Mutating an antibody Fv against ribosomal protein L29

The target is 50S ribosomal protein L29 from Planctomycetota: MSIQNNHELAVTRKKLRLLEERVATLKGQSAADPHVRALTLRSLKSLVNQLREEIARYTAGMGARSTG

The starting Fv, with heavy chain (HC) and light chain (LC) each numbered sequentially, is: VH: EVQLVQSGRGLVRPGGSLRLSCAASGFILMAYPLSWVRQGPGMGLEWVSTIFPNPSITYYVDSVKGRFTISRDNSKDTLFLHMTSLRAEDTAVYYCAKNNDIDGGLFSVDSWGQGTLVTVSS VL: DIVMTQSPSTLSASVGDRVTITCRASQSIGNYLAWYQQKPGKAPKLLMYKASNLYTGVPSRFSGSGSGTEFTLTISSLQTDDFATYYCQKESSIRLTFGPGTKVEIK

Predicted structure:
């Protein structure tokens, strides 16, 4: 998925913040099953990295336009 | 408020196929593992399948492996169960389920869909 | 694989009774046990998680206890709304392992 405009950027940033909060919550808890928690964290971190990459790509395009 | 709204009931012959859907609102679907749980007539609850936030990570009860496929569309906040090679013993009410996030990493179900009756009959 | 059992399978009671339902796990599951209530024709509803924590909105007449392999759900004074089937579940597993249920009926 690719960010096309500032509205989509804002939505994606909100999703990223909520995912990061979920990662922090899981790290701060006792694990019922450490293997399952590790698997869940890897899954969430993959999504976090995907969203960070999409934001960075869009923001880099904005920076290039503003250097003029 | 968390809500899970499921597709309508299905009647199929043995060997047939059916796709169930479950639309989510009130939470970010992509952040959670999601499950299907079924209940045959007069029977208890039986876990069917679970999908992780990474949709390539899926788990199934042995009796449905190779026949059922769980999937999710995170952009539309929708969970799916694609069922093929249906058998009479697959007759059940199918519930979509959101796993509990209160204490993190737990798989109790804190929100259930209303259920979809699937009847497999000649 | 962990097997969950419940006793009794059916229980007859009157409004006002104290009701206790037992769930047993074949191996220790710590305190990772959930309880659900289900009425005919309706989806299950979460009552308790981590053995003794009351889920939001559940009446305080419900309580849970236990750890390891034996757990109880107690209804301190049964109400008409409480006639239902109750399921326990090991909650620390991707495979949602449910007990067979305990039906609470009017006497």
């Amino acid at each position: 998925m690719s960010i096309q405009n500032n509205h989509e950027l804002a939505v994606t940033r909100k999703k990223l913040r909520l995912l990061e909060e979920r990662v922090a919550t899981l790290k701060g808890q006792s694990a019922a099953d450490p293997h399952v928690r590790a698997l869940t964290l890897r899954s969430l971190k993959s999504l976090v990295n995907q969203l960070r990459e999409e934001i960075a790509r869009y923001t880099a395009g904005m920076g290039a336009r503003s250097t003029g | 408020e968390v809500q899970l709204v499921q597709s309508g009931r299905g009647l199929v012959r043995p060997g047939g196929s059916l796709r169930l859907s479950c639309a989510a609102s009130g939470f970010i679907l992509m952040a959670y593992p999601l499950s299907w749980v079924r209940q045959g007539p007069g029977m208890g609850l039986e876990w069917v399948s679970t999908i992780f936030p990474n949709p390539s990570i899926t788990y199934y009860v042995d009796s449905v492996k190779g026949r059922f496929t769980i999937s999710r569309d995170n952009s539309k906040d929708t969970l799916f169960l694609h069922m093929t090679s249906l058998r009479a013993e697959d007759t059940a009410v199918y519930y979509c389920a959101k796993n509990n996030d209160i204490d993190g990493g737990l798989f109790s179900v804190d929100s259930w869909g209303q259920g979809t009756l699937v009847t497999v009959s000649s | 694989d962990i097997v969950m059992t419940q006793s009794p399978s059916t229980l007859s009671a009157s409004v006002g009774d104290r009701v206790t339902i037992t769930c047993r796990a074949s191996q220790s599951i710590g305190n990772y046990l959930a309880w659900y209530q289900q009425k005919p024709g309706k989806a299950p509803k979460l009552l308790m998680y981590k053995a003794s924590n009351l889920y939001t909105g559940v009446p305080s007449r419900f309580s849970g206890s236990g750890s390891g392999t034996e757990f109880t759900l107690t209804i301190s004074s049964l109400q008409t709304d409480d006639f239902a089937t109750y399921y326990c579940q090991k909650e620390s597993s991707i495979r949602l392992t449910f007990g067979p249920g305990t039906k609470v009926e009017i006497k």

All structures and effects here are computed predictions, and none has been confirmed by experiment.

1. What does HC Ile28Leu + Asn54Asp + Leu106Ser do, when Ile28 rests on target Leu18, Asn54 makes a backbone hydrogen bond with target Ser43, and Leu106 grazes target Ala32? It is expected to enhance affinity, and this candidate becomes the parent sequence. Leu28 reaches target Lys15, Leu18 and Leu19, while HC Met30 gains target Leu47. Asp54 keeps the bond and Ser106 has no stable contact. Broader hydrophobic packing may explain the gain, though no mutation is tested alone.

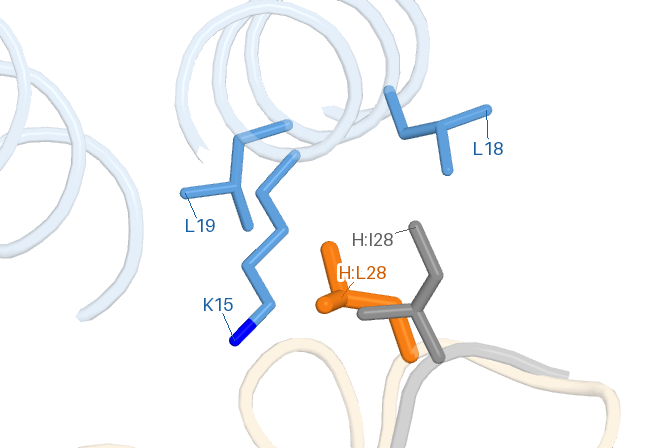
HC Ile28Leu beside target Lys15, Leu18 and Leu19, with the old side chain gray, the new one orange and target residues blue. Only one of the repeated predictions is pictured each time, with dashes for its possible hydrogen bonds; the description keeps to bonds found in a majority of the models.

2. How does HC Leu28Ile + Gly104Ala fare, with Leu28 covering target Lys15, Leu18 and Leu19 and the Gly104 backbone bonded to target Gln29? This candidate is predicted to bind more weakly than the parent sequence. Ala104 keeps the bond and adds target Leu26, but Ile28 misses Leu19 and HC Met30 loses target Leu47. Isoleucine branches nearer the backbone and may fit this patch less well.

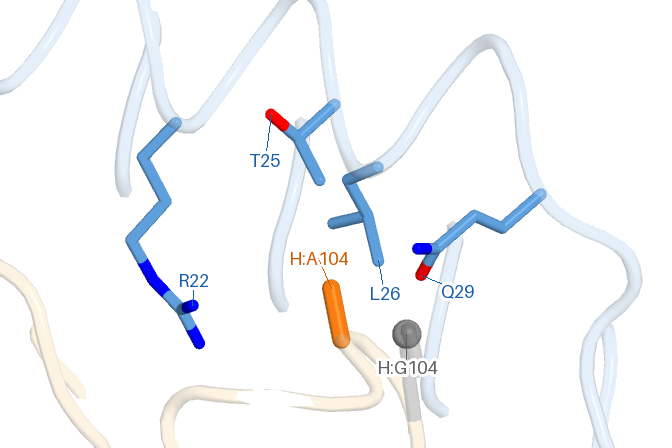
HC Gly104Ala with target Arg22, Thr25, Leu26 and Gln29.

3. What if HC Leu28Pro + Phe52Asp + Gly104Tyr changes those two positions along with Phe52, which lies against target Val36 and Leu39? Predicted affinity holds roughly steady, and the parent sequence stays. Pro28 misses target Leu19, Asp52 trades packing for hydrogen bonds to target Thr40 and Ser43, and Tyr104 spreads over target Arg22, Thr25 and Leu26. Gains and losses may cancel.

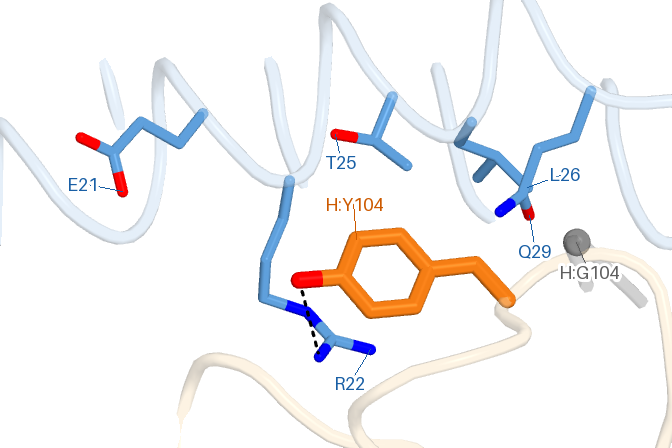
HC Gly104Tyr with target Glu21, Arg22, Thr25, Leu26 and Gln29.

4. HC Met30 touches target Leu19 and Leu47, the HC Ala31 backbone bonds to target Arg22, and LC Tyr32 meets target Ala32; what follows from HC Met30Leu + HC Ala31His + LC Tyr32Leu? The combination is expected to reduce affinity sharply. No reliable complex emerges, so contacts cannot explain the loss. Crowding by histidine in alanine's place is one possibility.

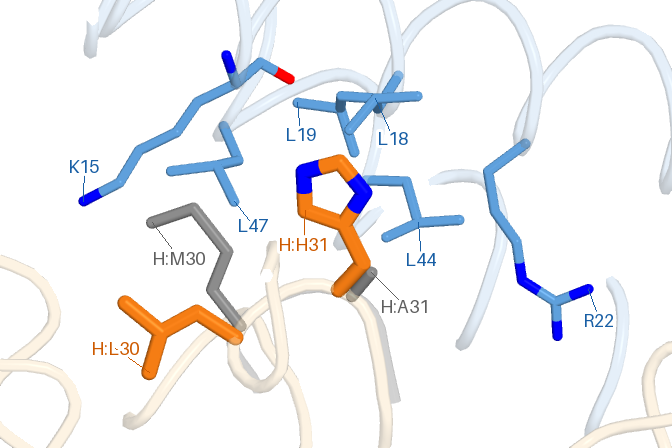
HC Ala31His + Met30Leu near target Leu18, Leu19, Arg22, Leu44 and Leu47.

5. What about HC Leu28Asp + Pro33Asn + Phe107Trp, where Leu28 covers its three target residues, Pro33 brushes target Thr40 and Phe107 sits on target Val36? Weaker binding is predicted. The binding arrangement is uncertain, but a charge beside two target leucines could be costly, as could the larger ring at 107.

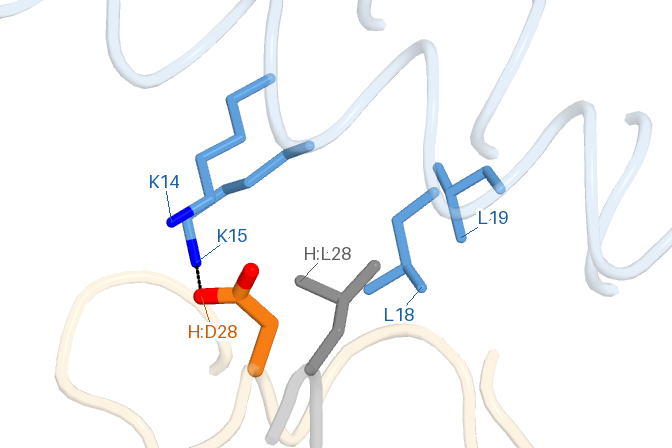
HC Leu28Asp with target Lys14, Lys15, Leu18 and Leu19.

6. How does HC Leu28Ile + HC Tyr59Asp + LC Ser92Gly compare, given that it replaces Leu28 on the leucine patch and two residues that only skim target Leu39 and Asp33, respectively? It is expected to reduce affinity. Ile28 again misses target Leu19, Asp59 has no lasting contact, and Gly92 stays marginal. The recurring loss at Leu19 is a plausible contributor.

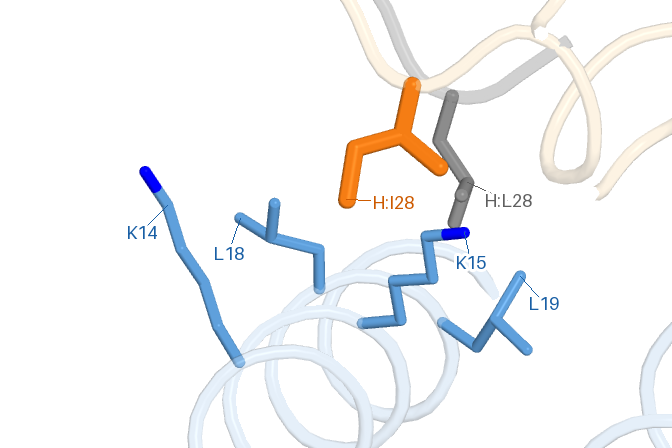
HC Leu28Ile with target Lys14, Lys15, Leu18 and Leu19.

7. HC Tyr32 lies against target Arg22, and HC Asp103 grazes target Gln29 and Ser30; what does HC Tyr32Gln + Asp103Gln do? The candidate is predicted to bind more weakly. Gln103 settles against Gln29 and HC Met30 gains target Lys15, but Gln32 holds no steady contact. A flat ring probably supports arginine better than a flexible amide does.

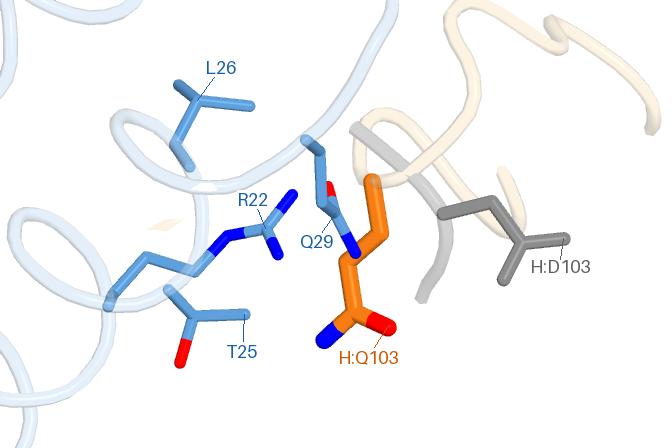
HC Asp103Gln with target Arg22, Thr25, Leu26 and Gln29.

8. What happens with HC Tyr32His + HC Phe52Tyr + LC Ser92Ile, whose original residues meet target Arg22, target Val36 and Leu39, and, faintly, target Asp33? Expected affinity is about the same, so the parent sequence stands. His32 only brushes Arg22, Tyr52 covers Leu39 and Thr40, and Ile92 presses on target Ala32 and Asp33. The added LC packing may offset the looser hold on Arg22.

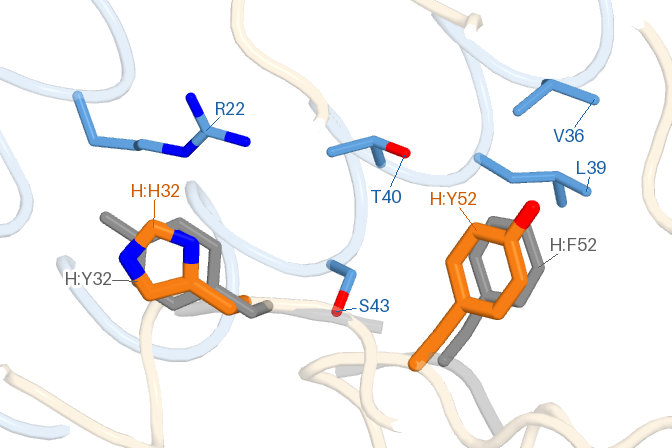
HC Phe52Tyr + Tyr32His with target Arg22, Val36, Leu39, Thr40 and Ser43.

9. Both HC Ile102 and Gly104 make backbone hydrogen bonds with target Gln29, so what is the effect of HC Ile102Tyr + Gly104Glu? Little change in affinity is predicted, and neither mutation is kept. Both bonds go, but Glu104 contacts target Leu26, Ala31 and Arg37 and pairs its backbone with those of target Ser30 and Ala32. The loop seems to exchange one grip for a comparable one.

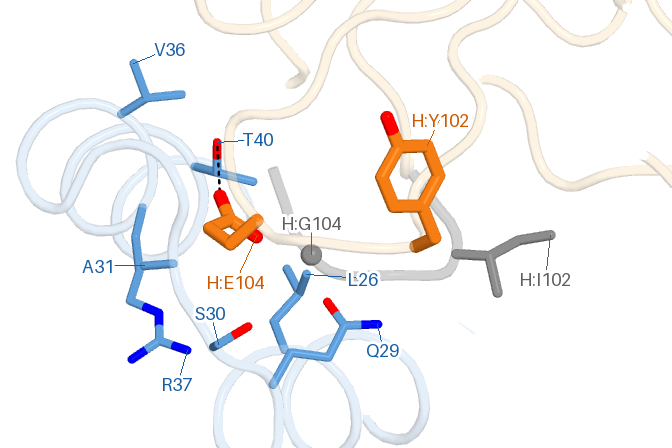
HC Gly104Glu + Ile102Tyr near target Leu26, Gln29, Ser30, Ala31 and Arg37.

10. What comes of HC Leu28Ser + HC Pro33Tyr + LC Tyr32Arg, replacing the leucine-patch contact, a light touch on target Thr40 and packing against target Ala32? This set is expected to reduce affinity. Tyr33 hydrogen-bonds to Thr40 and HC Asp77 forms a salt bridge with target Lys15. However, Ser28 loses both target leucines and LC Arg32 has no stable contact, which likely outweighs the polar gains.

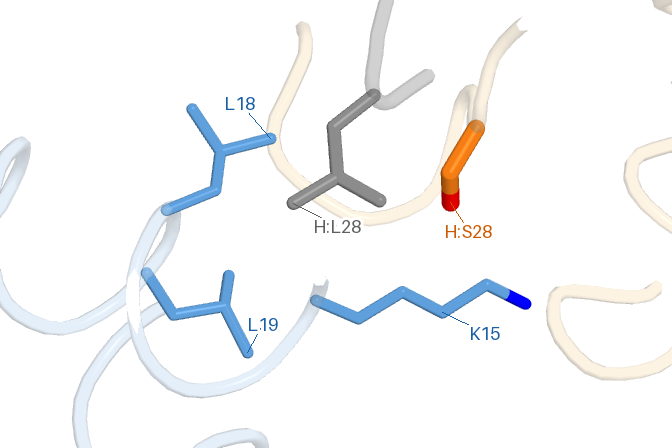
HC Leu28Ser with target Lys15, Leu18 and Leu19.

11. How does HC Ala31Gly + Asp54Ser + Asp101Gln perform, when Ala31 and Asp54 make backbone bonds to target Arg22 and Ser43, respectively, and Asp101 forms a salt bridge with Arg22? It is predicted to bind about as tightly as the parent sequence, which is retained. Both backbone bonds survive, while Gln101 loses the salt bridge. New contacts from HC Met30 to target Lys15 and LC Tyr32 to target Ala32 may compensate.

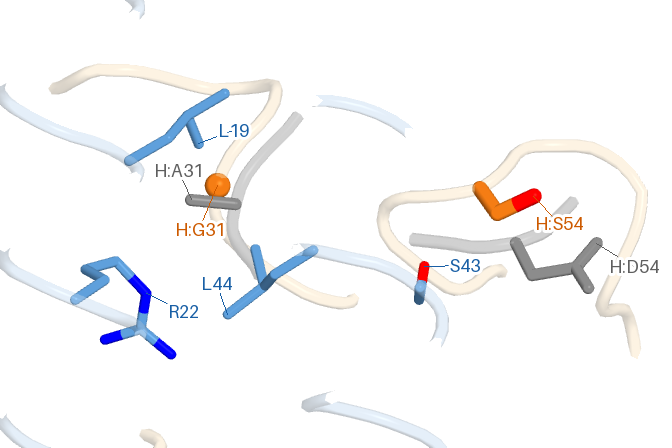
HC Ala31Gly + Asp54Ser with target Leu19, Arg22, Ser43 and Leu44.

12. And HC Ala31Tyr + Phe52Tyr + Asp54Glu, which enlarges the residues facing target Arg22, Val36 and Leu39, and Ser43? Far weaker binding is predicted, with no trustworthy arrangement to inspect. Tyr52 was tolerated in candidate 8, so suspicion falls on Glu54 or on Tyr31, which echoes the bulky substitution in candidate 4.

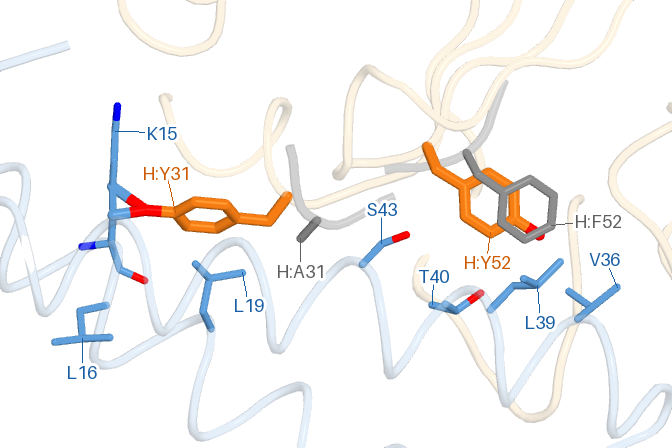
HC Ala31Tyr + Phe52Tyr near target Lys15, Leu19, Val36, Leu39, Thr40 and Ser43.

13. Target Arg22 receives packing from HC Tyr32 and a salt bridge from HC Asp101; what does HC Tyr32Asp + Asp101Ser change? The pair is expected to reduce affinity. Asp32 takes over the salt bridge and Ser101 hydrogen-bonds to Arg22, but the ring is gone and HC Leu28 loses target Leu19. Charge pairing apparently does not replace that packing.

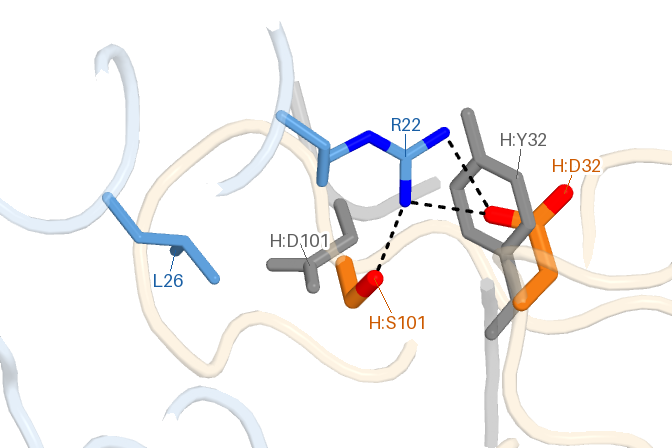
HC Asp101Ser + Tyr32Asp with target Arg22 and Leu26.

14. What does HC Pro33His + Asp54Asn + Ser56Asp do, where Pro33 skims target Thr40, Asp54 holds target Ser43 and Ser56 has no regular partner? This candidate is predicted to bind much more tightly and becomes the parent sequence. His33 both hydrogen-bonds to Thr40 and rests against it, and HC Ala31 now packs against target Arg22. Asn54 keeps Ser43 and Asp56 stays free. Histidine's compact polar ring is the likeliest contributor, though it is not tested alone.

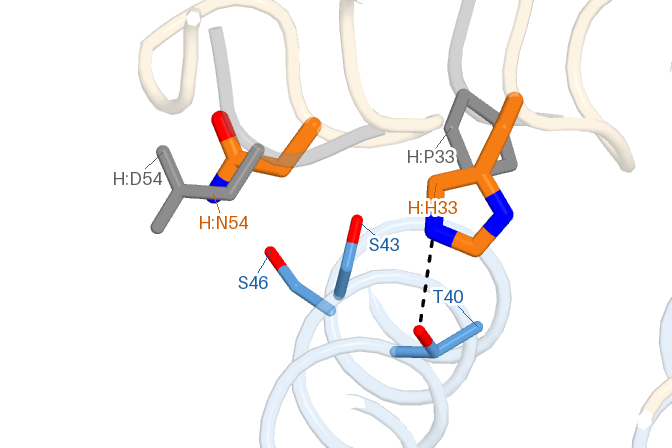
HC Asp54Asn + Pro33His with target Thr40, Ser43 and Ser46.

15. With HC Ala31 and His33 each bonding to and packing against target Arg22 and Thr40, respectively, and LC Ser92 grazing target Ala32 and Asp33, how does HC Ala31Gly + HC His33Asn + LC Ser92Thr fare? Predicted binding is weaker than for the new parent sequence. Gly31 and Asn33 keep the hydrogen bonds but lose the packing, and Thr92 changes little. This suggests that close surface contact matters alongside the bonds.

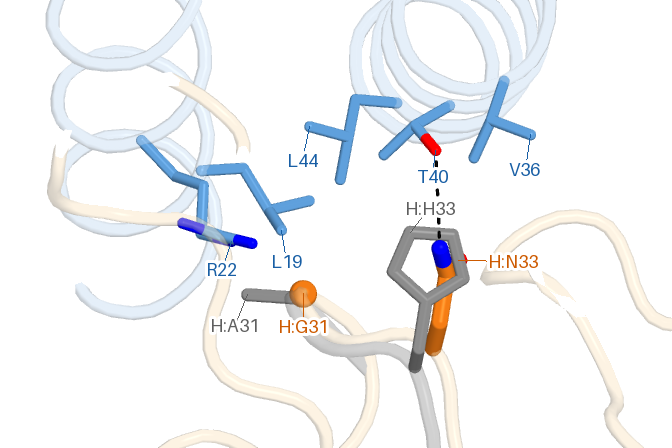
HC Ala31Gly + His33Asn with target Leu19, Arg22, Val36, Thr40 and Leu44.

16. What is the effect of HC Ile57Asn + LC Glu91Ser, when Ile57 has no stable target contact and Glu91 just brushes target Ala32? It is expected to enhance affinity, making this the parent sequence. Neither new residue adds a contact. Instead, target Arg22 gives up its bond to HC Ala31 and gains bonds to HC Asn99 and the backbones of HC Asn100 and Asp101. The effect may be indirect, through repositioning of that loop.

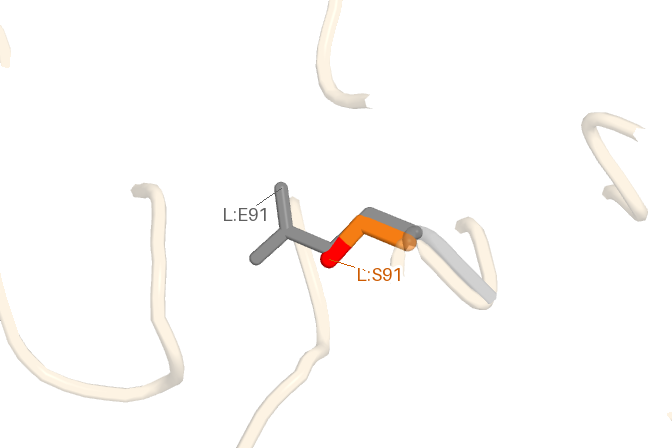
LC Glu91Ser, with no target residue near enough to be drawn.

17. HC Ala31 now leans on target Arg22, the HC Asp101 backbone bonds to it, and LC Ser93 has no steady partner; what does HC Ala31Gly + HC Asp101Glu + LC Ser93Gly do? The candidate is predicted to bind more weakly. Gly31 trades packing for a backbone bond, Glu101 only grazes Arg22, and HC Asn100 loses its bond too. Gly93 remains free. Disruption of the network around Arg22 is the probable cause.

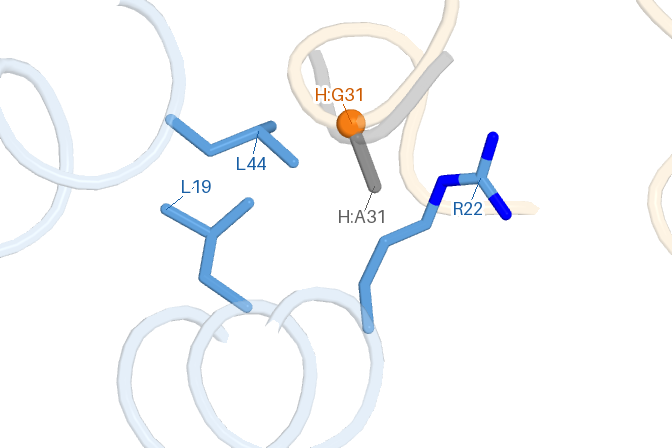
HC Ala31Gly with target Leu19, Arg22 and Leu44.

The best overall is candidate 16, predicted to bind far more tightly than the starting Fv, in a confidently modelled complex. It carries HC Ile28Leu + Pro33His + Ser56Asp + Ile57Asn + Leu106Ser and LC Glu91Ser, with HC Asn54 restored.

Its sequence is: VH: EVQLVQSGRGLVRPGGSLRLSCAASGFLLMAYHLSWVRQGPGMGLEWVSTIFPNPDNTYYVDSVKGRFTISRDNSKDTLFLHMTSLRAEDTAVYYCAKNNDIDGGSFSVDSWGQGTLVTVSS VL: DIVMTQSPSTLSASVGDRVTITCRASQSIGNYLAWYQQKPGKAPKLLMYKASNLYTGVPSRFSGSGSGTEFTLTISSLQTDDFATYYCQKSSSIRLTFGPGTKVEIK

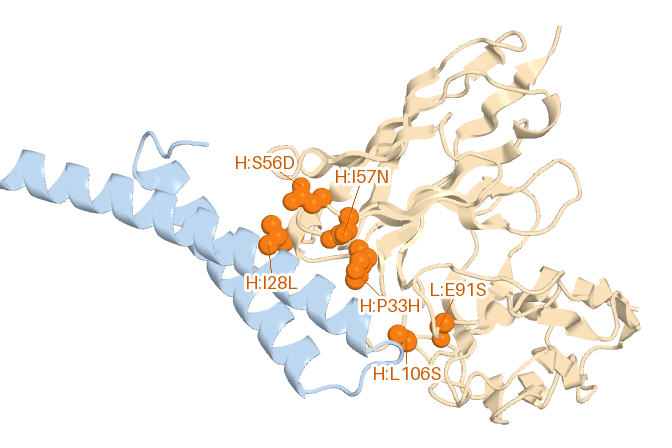
The final complex, with the target pale blue, the Fv pale orange and side chains that differ from the start as orange spheres.

What does this target want from a binder? The predictions favor hydrophobic cover for target Leu18, Leu19 and Leu47 from HC Leu28 and Met30. Around target Arg22, they favor a small alanine at HC 31, a ring at HC 32 and hydrogen bonds from HC 99 to 101. Target Thr40 suits HC His33, which both bonds and packs, while HC Asn54 holds target Ser43 and Ser46. Backbone bonds from HC 102, 104 and 105 secure target Gln29, and the rings of HC Phe52, HC Phe107 and LC Tyr32 cover target Leu39, Val36 and Ala32, respectively.

Because the mutations come in groups, the warnings are inferences. The predictions argue against bulk at HC 31, small polar residues at HC 28, losing the ring at HC 32, and giving up packing merely to add a salt bridge.